Shaping a nanobody to a charged helical patch on a glycosyl transferase

The chemical problem at this site is how to cover a surface where acidic and basic side chains sit close together, mixed with small nonpolar patches and exposed backbone. Burying polar groups costs them their water, and a charge that suits one neighbor may repel the next. The target is a glycosyl transferase from Actinomycetes, possibly a single domain of it, and the binder is a nanobody. Every structure and binding outcome here is computed, with nothing measured.

Target sequence: MATDSVVNVCFHGVGTPQRELEPGEDVYWVDVDRFRRILDEVATWPSVRISFDDGNASDVEIGLPELAERGLTADFFVVAGRLDKPGSLGVDHVHELRDRGMEIGTHGMWHRSWRGLDEAESHDELVAARDRLTEVVGHVVDSAALPLGQYDRTVLGALRRNGYRRVYSSDRRTARRGSWLQPRYSVRRHDTAEGLRAEILSAPPLTRRVRATAVGVVKRWR

Starting nanobody: QVQLQESGGGLVQAGGSLRLSCAASGITISRLIQAWYRQTPGKQRERIAIIFLGGITNYVDSVKGRFTISRDDAKNTMYLQMNSLIPEDTAVYYCNLIKRHRDGGENFWGRGTQVTVSS

Backbone model:
Amino acid sequence: MATDSVVNVCFHGVGTPQRELEPGEDVYWVDVDRFRRILDEVATWPSVRISFDDGNASDVEIGLPELAERGLTADFFVVAGRLDKPGSLGVDHVHELRDRGMEIGTHGMWHRSWRGLDEAESHDELVAARDRLTEVVGHVVDSAALPLGQYDRTVLGALRRNGYRRVYSSDRRTARRGSWLQPRYSVRRHDTAEGLRAEILSAPPLTRRVRATAVGVVKRWR
Amino acid sequence: QVQLQESGGGLVQAGGSLRLSCAASGITISRLIQAWYRQTPGKQRERIAIIFLGGITNYVDSVKGRFTISRDDAKNTMYLQMNSLIPEDTAVYYCNLIKRHRDGGENFWGRGTQVTVSS
């Protein structure tokens, strides 16, 4: 029986960064051994999707081989403006991810919040970035992950009008499988496989779910 | 329909060995994640050994060096070799297959086999 729910687990960077990190970004970089242990754990979960944000070089250098050795696939949300820059994925790396059965999505052009964008900025982030990635990938890129986990009703409206099939947030809760907006658990530097299992699979079903749902409602309507 | 049947359990003296088998029907195991779990009364089921598609294996610390997970693709059967058994290894042992999809996984479980280690 297929379940109605899925857990989206999101990584950002693995190992040692090869570029200057943004303020607060280091919290989302995990060492390689911890990454492996977390992969081993989530690989056994009955309903899980794996994703990577930012298009870091570690996606292809570490993420891809570790996924392949475990028979896993993932979605990679790439910041189009970082393509071919030091420490980030290049065009050839995106081809390798695609050719190995991974999905490519957009993380915008400049890794900036999509809240409060003017028309030119919105076009750049939601249209031009997608077009660039579509050209690189060779087929339509129609999923997005929200930079910085930030959104409001204006952002979501813009994404719907631009025809995005699925949008991923960082609202730490289980997703409904068919939902257009997909919350994700972003893995942090000190997360452990055991801690993630406890937080995600053993969470009290009603009170915690009600609170997480309420936070998501506030974000969607603000 | 998928069926998993464990065998090879039983009573063994401490220090002894057992080899558990898990025969699969209705599914081909060679491209699946394979694991062994055990459960003692009153405790949650614990994954003790796992083998991934690429051959990577992992074990919980309490069995590392003593237990070995393996498979025979020609017989569509997975195994758990259990050496240097101690009374704390007494449990029901379950085999598990995981078929991964892009957005989830499908778990298949055996019925379990009892292992009892006497002092």
């Amino acid at each position: 029986m297929a379940t109605d729910s899925v857990v989206n687990v999101c990584f950002h960077g693995v190992g040692t960064p090869q570029r200057e990190l943004e303020p607060g970004e280091d919290v989302y970089w995990v060492d390689v051994d911890r990454f492996r242990r977390i992969l081993d754990e989530v690989a056994t979960w009955p309903s899980v999707r794996i994703s990577f944000d930012d298009g870091n070089a570690s996606d292809v250098e570490i993420g891809l081989p570790e996924l392949a050795e475990r028979g896993l696939t993932a979605d990679f949300f790439v910041v189009a403006g970082r393509l071919d820059k030091p420490g980030s994925l290049g065009v050839d790396h995106v081809h390798e991810l695609r050719d190995r059965g991974m999905e490519i999505g957009t993380h915008g052009m400049w890794h900036r919040s999509w809240r409060g964008l003017d028309e030119a900025e919105s076009h750049d982030e939601l249209v031009a970035a997608r077009d660039r990635l579509t050209e690189v990938v060779g087929h339509v890129v129609d999923s997005a992950a929200l930079p910085l986990g930030q959104y409001d009703r204006t952002v979501l409206g813009a994404l719907r009008r631009n025809g995005y099939r699925r949008v991923y947030s960082s609202d730490r809760r289980t997703a409904r499988r068919g939902s257009w907006l997909q919350p994700r658990y972003s893995v942090r530097r000190h997360d452990t496989a055991e801690g993630l299992r406890a937080e995600i699979l053993s969470a009290p079903p009603l009170t915690r779910r009600v609170r997480a749902t309420a936070v998501g409602v506030v974000k969607r309507w603000r | 329909q998928v069926q998993l049947q464990e065998s090879g359990g039983g009573l063994v003296q401490a220090g002894g060995s057992l080899r558990l088998s898990c025969a699969a029907s209705g599914i081909t195991i060679s491209r699946l994640i394979q694991a062994w779990y055990r459960q003692t009364p009153g405790k949650q089921r614990e994954r003790i050994a796992i083998i991934f598609l690429g051959g990577i294996t992992n074990y919980v610390d309490s069995v590392k060096g003593r237990f070995t997970i393996s498979r025979d693709d020609a017989k569509n059967t997975m195994y758990l070799q259990m050496n240097s058994l101690i009374p704390e290894d007494t449990a029901v042992y379950y085999c598990n297959l995981i078929k991964r999809h892009r957005d989830g996984g499908e778990n298949f479980w055996g019925r379990g086999t009892q292992v009892t280690v006497s002092s």

Numbering runs sequentially along each chain, without an antibody scheme. At the start, the binder's CDR2 lies against the target's helical Asp40, Ala43, Glu69 and Arg70, while CDR3 follows the target's Thr44 to Pro46 and reaches Arg49 and Arg177. Swaps always refer to the binder, and each variant is built on and compared with the best design so far.

The first variant, I56L in CDR2, is predicted to be beneficial. Ile56 packs against the target's Glu69, whereas leucine also reaches Arg70, perhaps because it branches farther from the backbone. The binder's Gly54 loses its backbone hydrogen bond to Glu69, but Leu56 is carried forward.

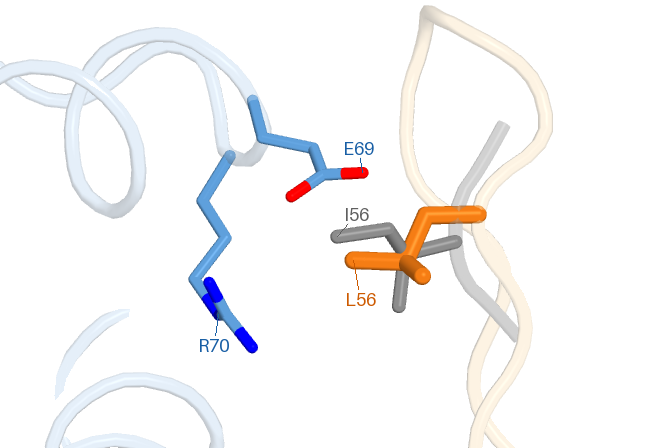
I56L beside target Glu69 and Arg70, with the old side chain gray, the new one orange and target residues blue. Throughout, dashed lines are the polar contacts of just the one model drawn; some don't hold up in repeat predictions, and the text doesn't count them.

F52Y in CDR2, with R102W and N107A in CDR3, is predicted to bind far worse, and no reliable pose emerges. Phe52 normally rests on the target's Asp40, Ala43 and Arg70. Arg102 forms a salt bridge with target Asp75, and Asn107 hydrogen bonds to target Thr44's backbone. Neither tryptophan nor alanine can copy those polar contacts, though no single swap can be blamed.

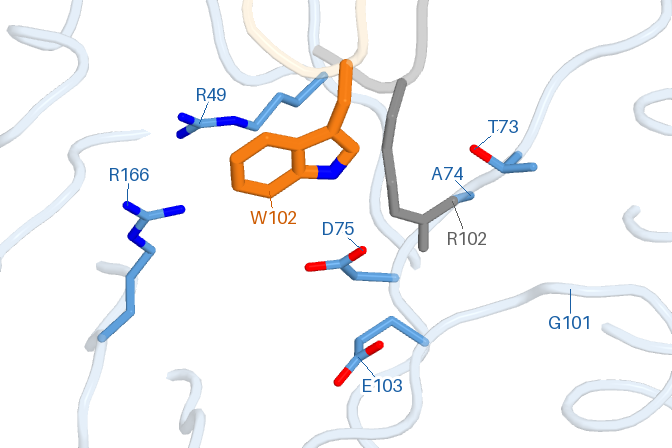
R102W, with target residues including Asp75, Gly101 and Glu103.

Pairing F52N with G105Y in CDR3 is expected to reduce affinity sharply, again without a credible pose. Asparagine gives up the aromatic surface, while tyrosine may crowd the spot where Gly105 makes a backbone hydrogen bond to the target's Pro46.

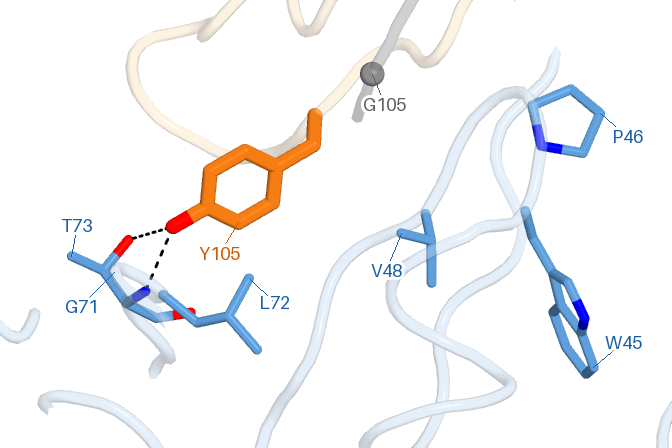
G105Y near target Trp45, Pro46 and Val48.

The CDR3 swaps R100F and N107V are predicted to be strongly deleterious, leaving the placement uncertain. Arg100 hydrogen bonds to the target's backbone at Ala43 and Trp45, as Asn107 does at Thr44. Nonpolar side chains would leave those groups without partners.

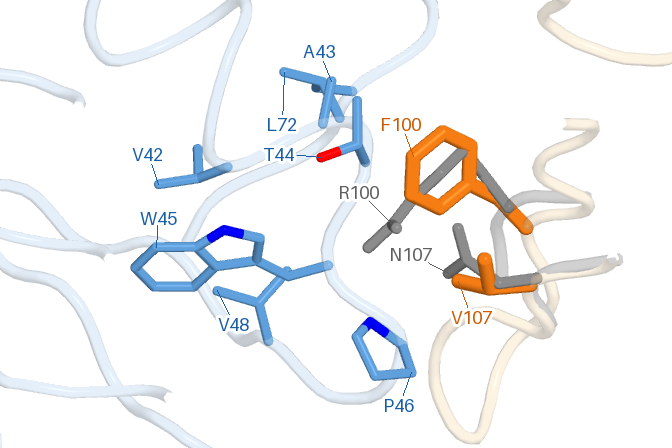
R100F and N107V laid onto the earlier pose, around target Ala43, Thr44 and Trp45.

F52Y alone is predicted to bind much worse, with no dependable pose. It adds only a hydroxyl to the ring lying on target Asp40, Ala43 and Arg70, and the contacts do not explain so large an effect.

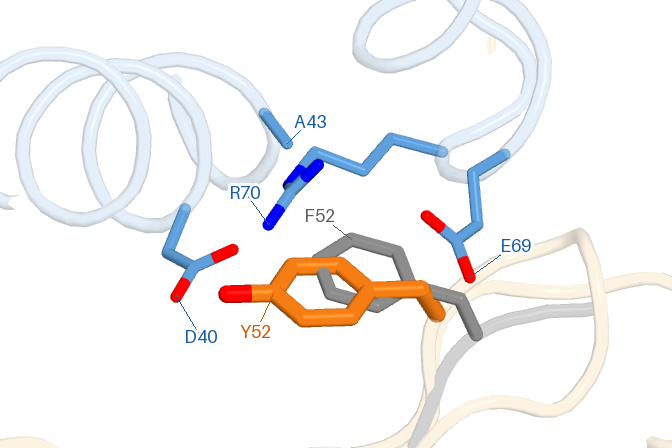
F52Y laid onto the earlier pose, beside target Asp40, Ala43 and Arg70.

Combining F52Y with D103E and G104L in CDR3 is expected to enhance affinity. Tyr52 packs on the target's Asp40 and Thr44. Asp103 has a salt bridge to target Arg49 and a backbone hydrogen bond to Arg177; the longer glutamate forms salt bridges with both and takes over Gly104's backbone bond to target Val48. Leu104 rests on target Ser47, while the binder's Arg102 loses its contacts around Asp75. All three swaps are kept. None earns individual credit, but tyrosine's effect evidently depends on its context.

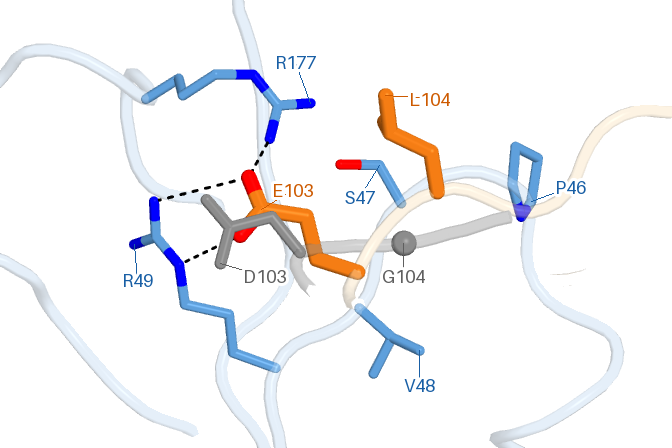
D103E and G104L near target Ser47, Val48, Arg49 and Arg177.

With I33N in CDR1, L56V and G105K, the design is predicted to bind far worse and has no trustworthy pose. In the current model, Ile33 packs on target Ala43 and Thr44, and Leu56 on Arg37. The swaps shrink both nonpolar surfaces and put a long, charged chain where Gly105 meets target Pro46. Any of these could be responsible.

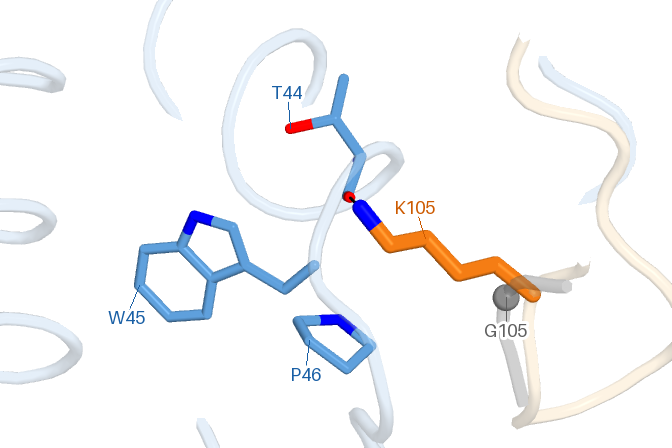
G105K beside target Thr44, Trp45 and Pro46.

The CDR2 pair L53A and G54S is predicted to be strongly beneficial. Leu53 packs on the target's Arg70, while alanine makes no lasting contact. Gly54 only grazes target Asp40, but serine packs on Glu69 and hydrogen bonds to its backbone. Less bulk beside a small polar group may let the loop seat better, and an unfavorable approach between framework Arg47 and target Arg197 also disappears. Both swaps are kept, and in this model Tyr52 hydrogen bonds to target Asp40.

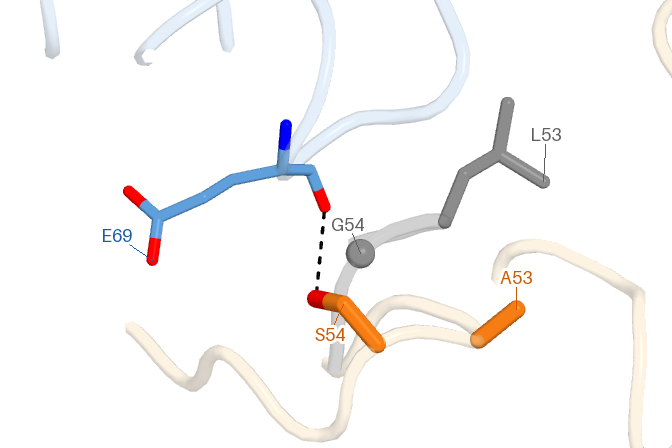
G54S and L53A near target Glu69, with the old binder laid onto the new pose.

Y52F, I98V and E103D together are predicted to be neutral. Phenylalanine loses the hydrogen bond to target Asp40 but still covers Ala43 and Arg70. In CDR3, valine packs on target Thr44 as isoleucine does, and aspartate gives up target Val6 but keeps the salt bridges to Arg49 and Arg177. Preserving the chemical classes seems sufficient here. The best design so far stays unchanged.

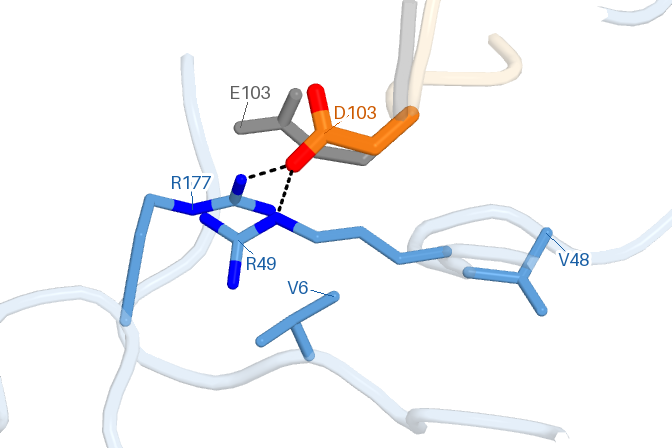
E103D among target Val6, Val48, Arg49 and Arg177.

I33T, Y52L and E103R are expected to reduce affinity greatly, and yield no convincing pose. Ile33 is by now only a marginal contact, but leucine removes the ring and hydroxyl facing target Asp40. Arginine at 103 would confront the target's Arg49 and Arg177, making repulsion a plausible contributor.

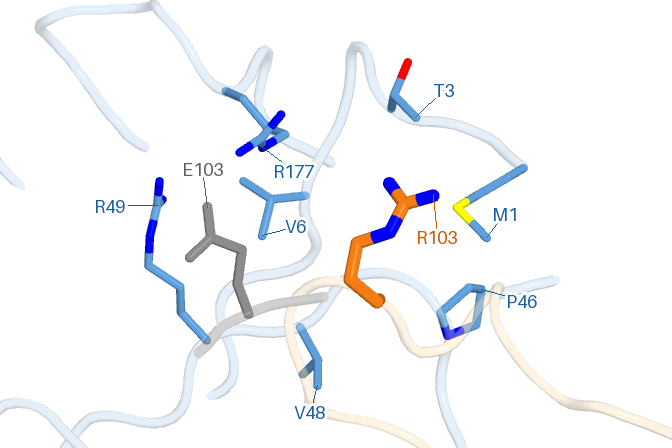
E103R laid onto the earlier pose, near target Val48, Arg49 and Arg177.

R102S by itself is predicted to be strongly deleterious. Arg102 merely brushes target Val48, whereas serine gains hydrogen bonds to target Gly71 and Thr73. However, the pose shifts, and Tyr52 loses its bond to Asp40 and its packing on Ala43. New local bonds may be a poor trade for disturbing the rest of the interface.

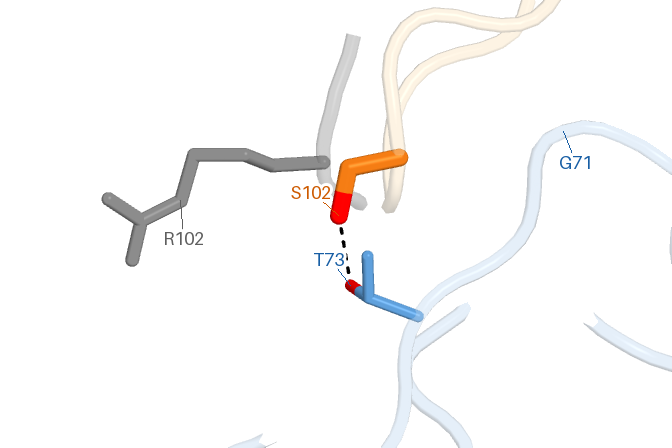
R102S beside target Gly71 and Thr73.

Changing CDR2 with I50H is also predicted to bind far worse. Histidine packs on target Asp40 and Thr44, which isoleucine scarcely reaches. Meanwhile, framework Arg47 moves from Asp40 to Thr44, framework Asp61 loses its salt bridge to target Arg37, and Asn107 loses its bond to Thr44. The polar ring seems to displace useful contacts.

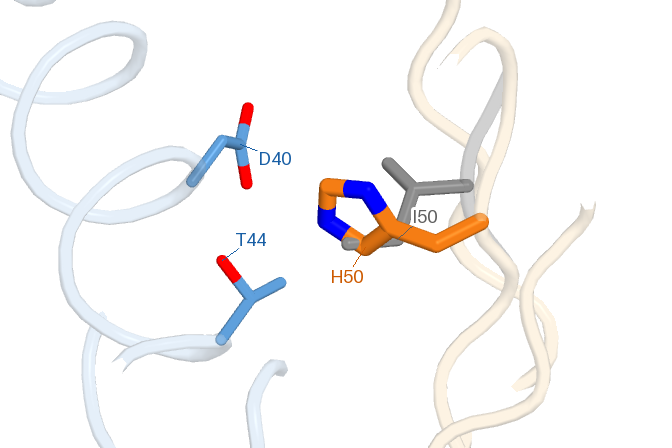
I50H beside target Asp40 and Thr44.

For Y52G, the expected reduction in affinity is large. Glycine neither hydrogen bonds to target Asp40 nor covers Ala43 and Arg70. The binder's Ser54, Leu56 and Asn58 lose contacts too, suggesting that the ring helps seat all of CDR2.

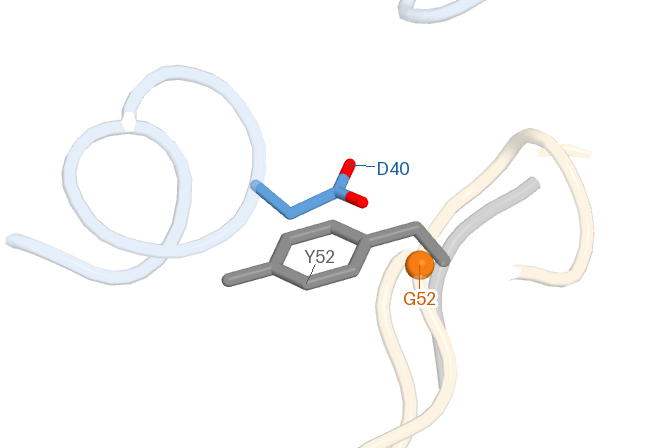
Y52G near target Asp40, with the old binder laid onto the new pose.

Y52W, N58G and L104W are predicted to be highly deleterious together. Trp52 keeps tyrosine's contacts and adds target Leu72, while Trp104 packs on target Met1 and Arg177, where leucine makes only glancing contact. Glycine, however, removes the hydrogen bond and packing between CDR2's Asn58 and target Asp40. That loss may outweigh the added surface, though the tryptophans could also contribute.

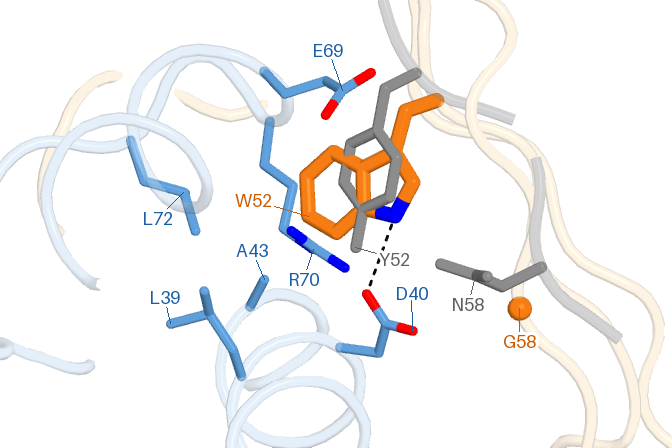
Y52W and N58G, with target residues including Asp40, Ala43, Arg70 and Leu72.

The pair Y52R and E103F is predicted to bind much worse, with no settled pose. Arginine replaces the ring with a positive charge near target Arg70, and phenylalanine cannot form salt bridges with target Arg49 and Arg177.

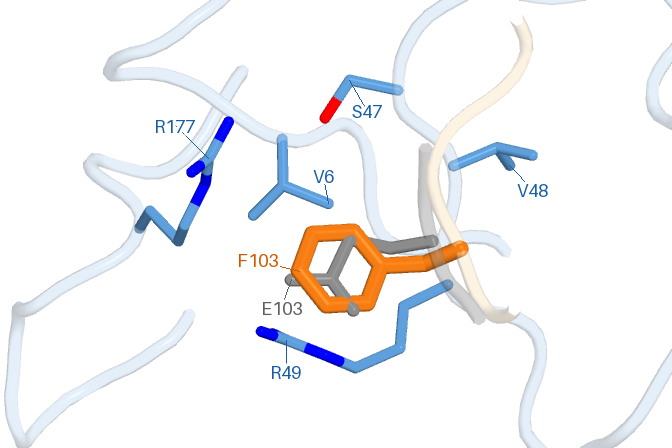
E103F near target Val48, Arg49 and Arg177.

L56K, I98T and L104F are expected to reduce affinity, though less drastically. Lys56 retains leucine's packing on target Glu69 and Arg70 but brings like charge close to Arg70, a possible cost. Thr98 still meets target Thr44, and Phe104 rests on Arg177, which leucine only skims.

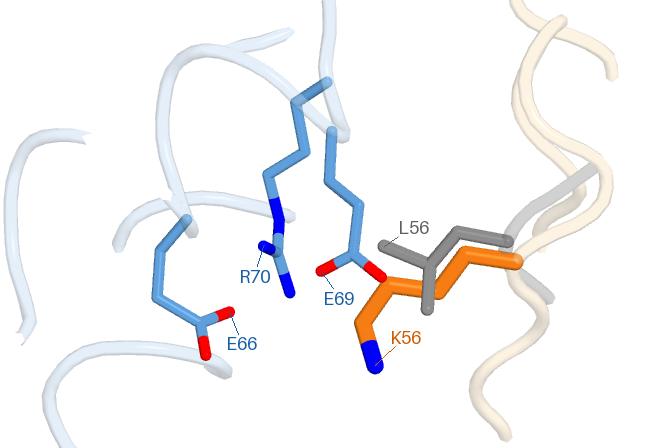
L56K beside target Glu66, Glu69 and Arg70.

The best design overall carries F52Y, L53A, G54S, I56L, D103E and G104L. It is predicted to bind far better than the start, with a confidently modelled interface.

Final nanobody: QVQLQESGGGLVQAGGSLRLSCAASGITISRLIQAWYRQTPGKQRERIAIIYASGLTNYVDSVKGRFTISRDDAKNTMYLQMNSLIPEDTAVYYCNLIKRHRELGENFWGRGTQVTVSS

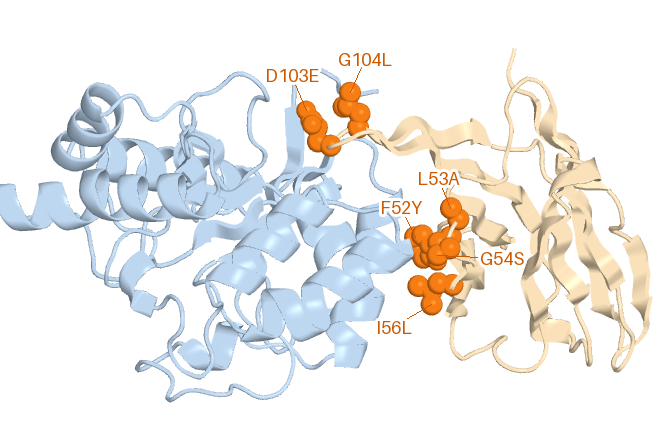
The final complex, with the target pale blue, the binder pale orange and side chains that differ from the start as orange spheres.

For this target, the predictions favor an aromatic ring at binder position 52 over target Ala43 and Arg70, supported by Asn58 bonding to Asp40. Tyrosine or phenylalanine can serve, depending on the other residues. Nearby, they favor the small Ala53 and Ser54 pair, with leucine at 56 against target Glu69 and Arg70. CDR3 does best with an acid at 103 facing target Arg49 and Arg177, a nonpolar branched residue at 98 on Thr44, and Arg100, Gly105 and Asn107 meeting the target's backbone. Framework Arg47 and Asp61 complement target Glu41 and Arg37.

The predictions argue against glycine at 52, histidine at 50 and serine at 102. Less certainly, since those swaps come in groups, they disfavor positive charge beside the target's arginines, bulk at 105, and trading polar anchors for extra packing.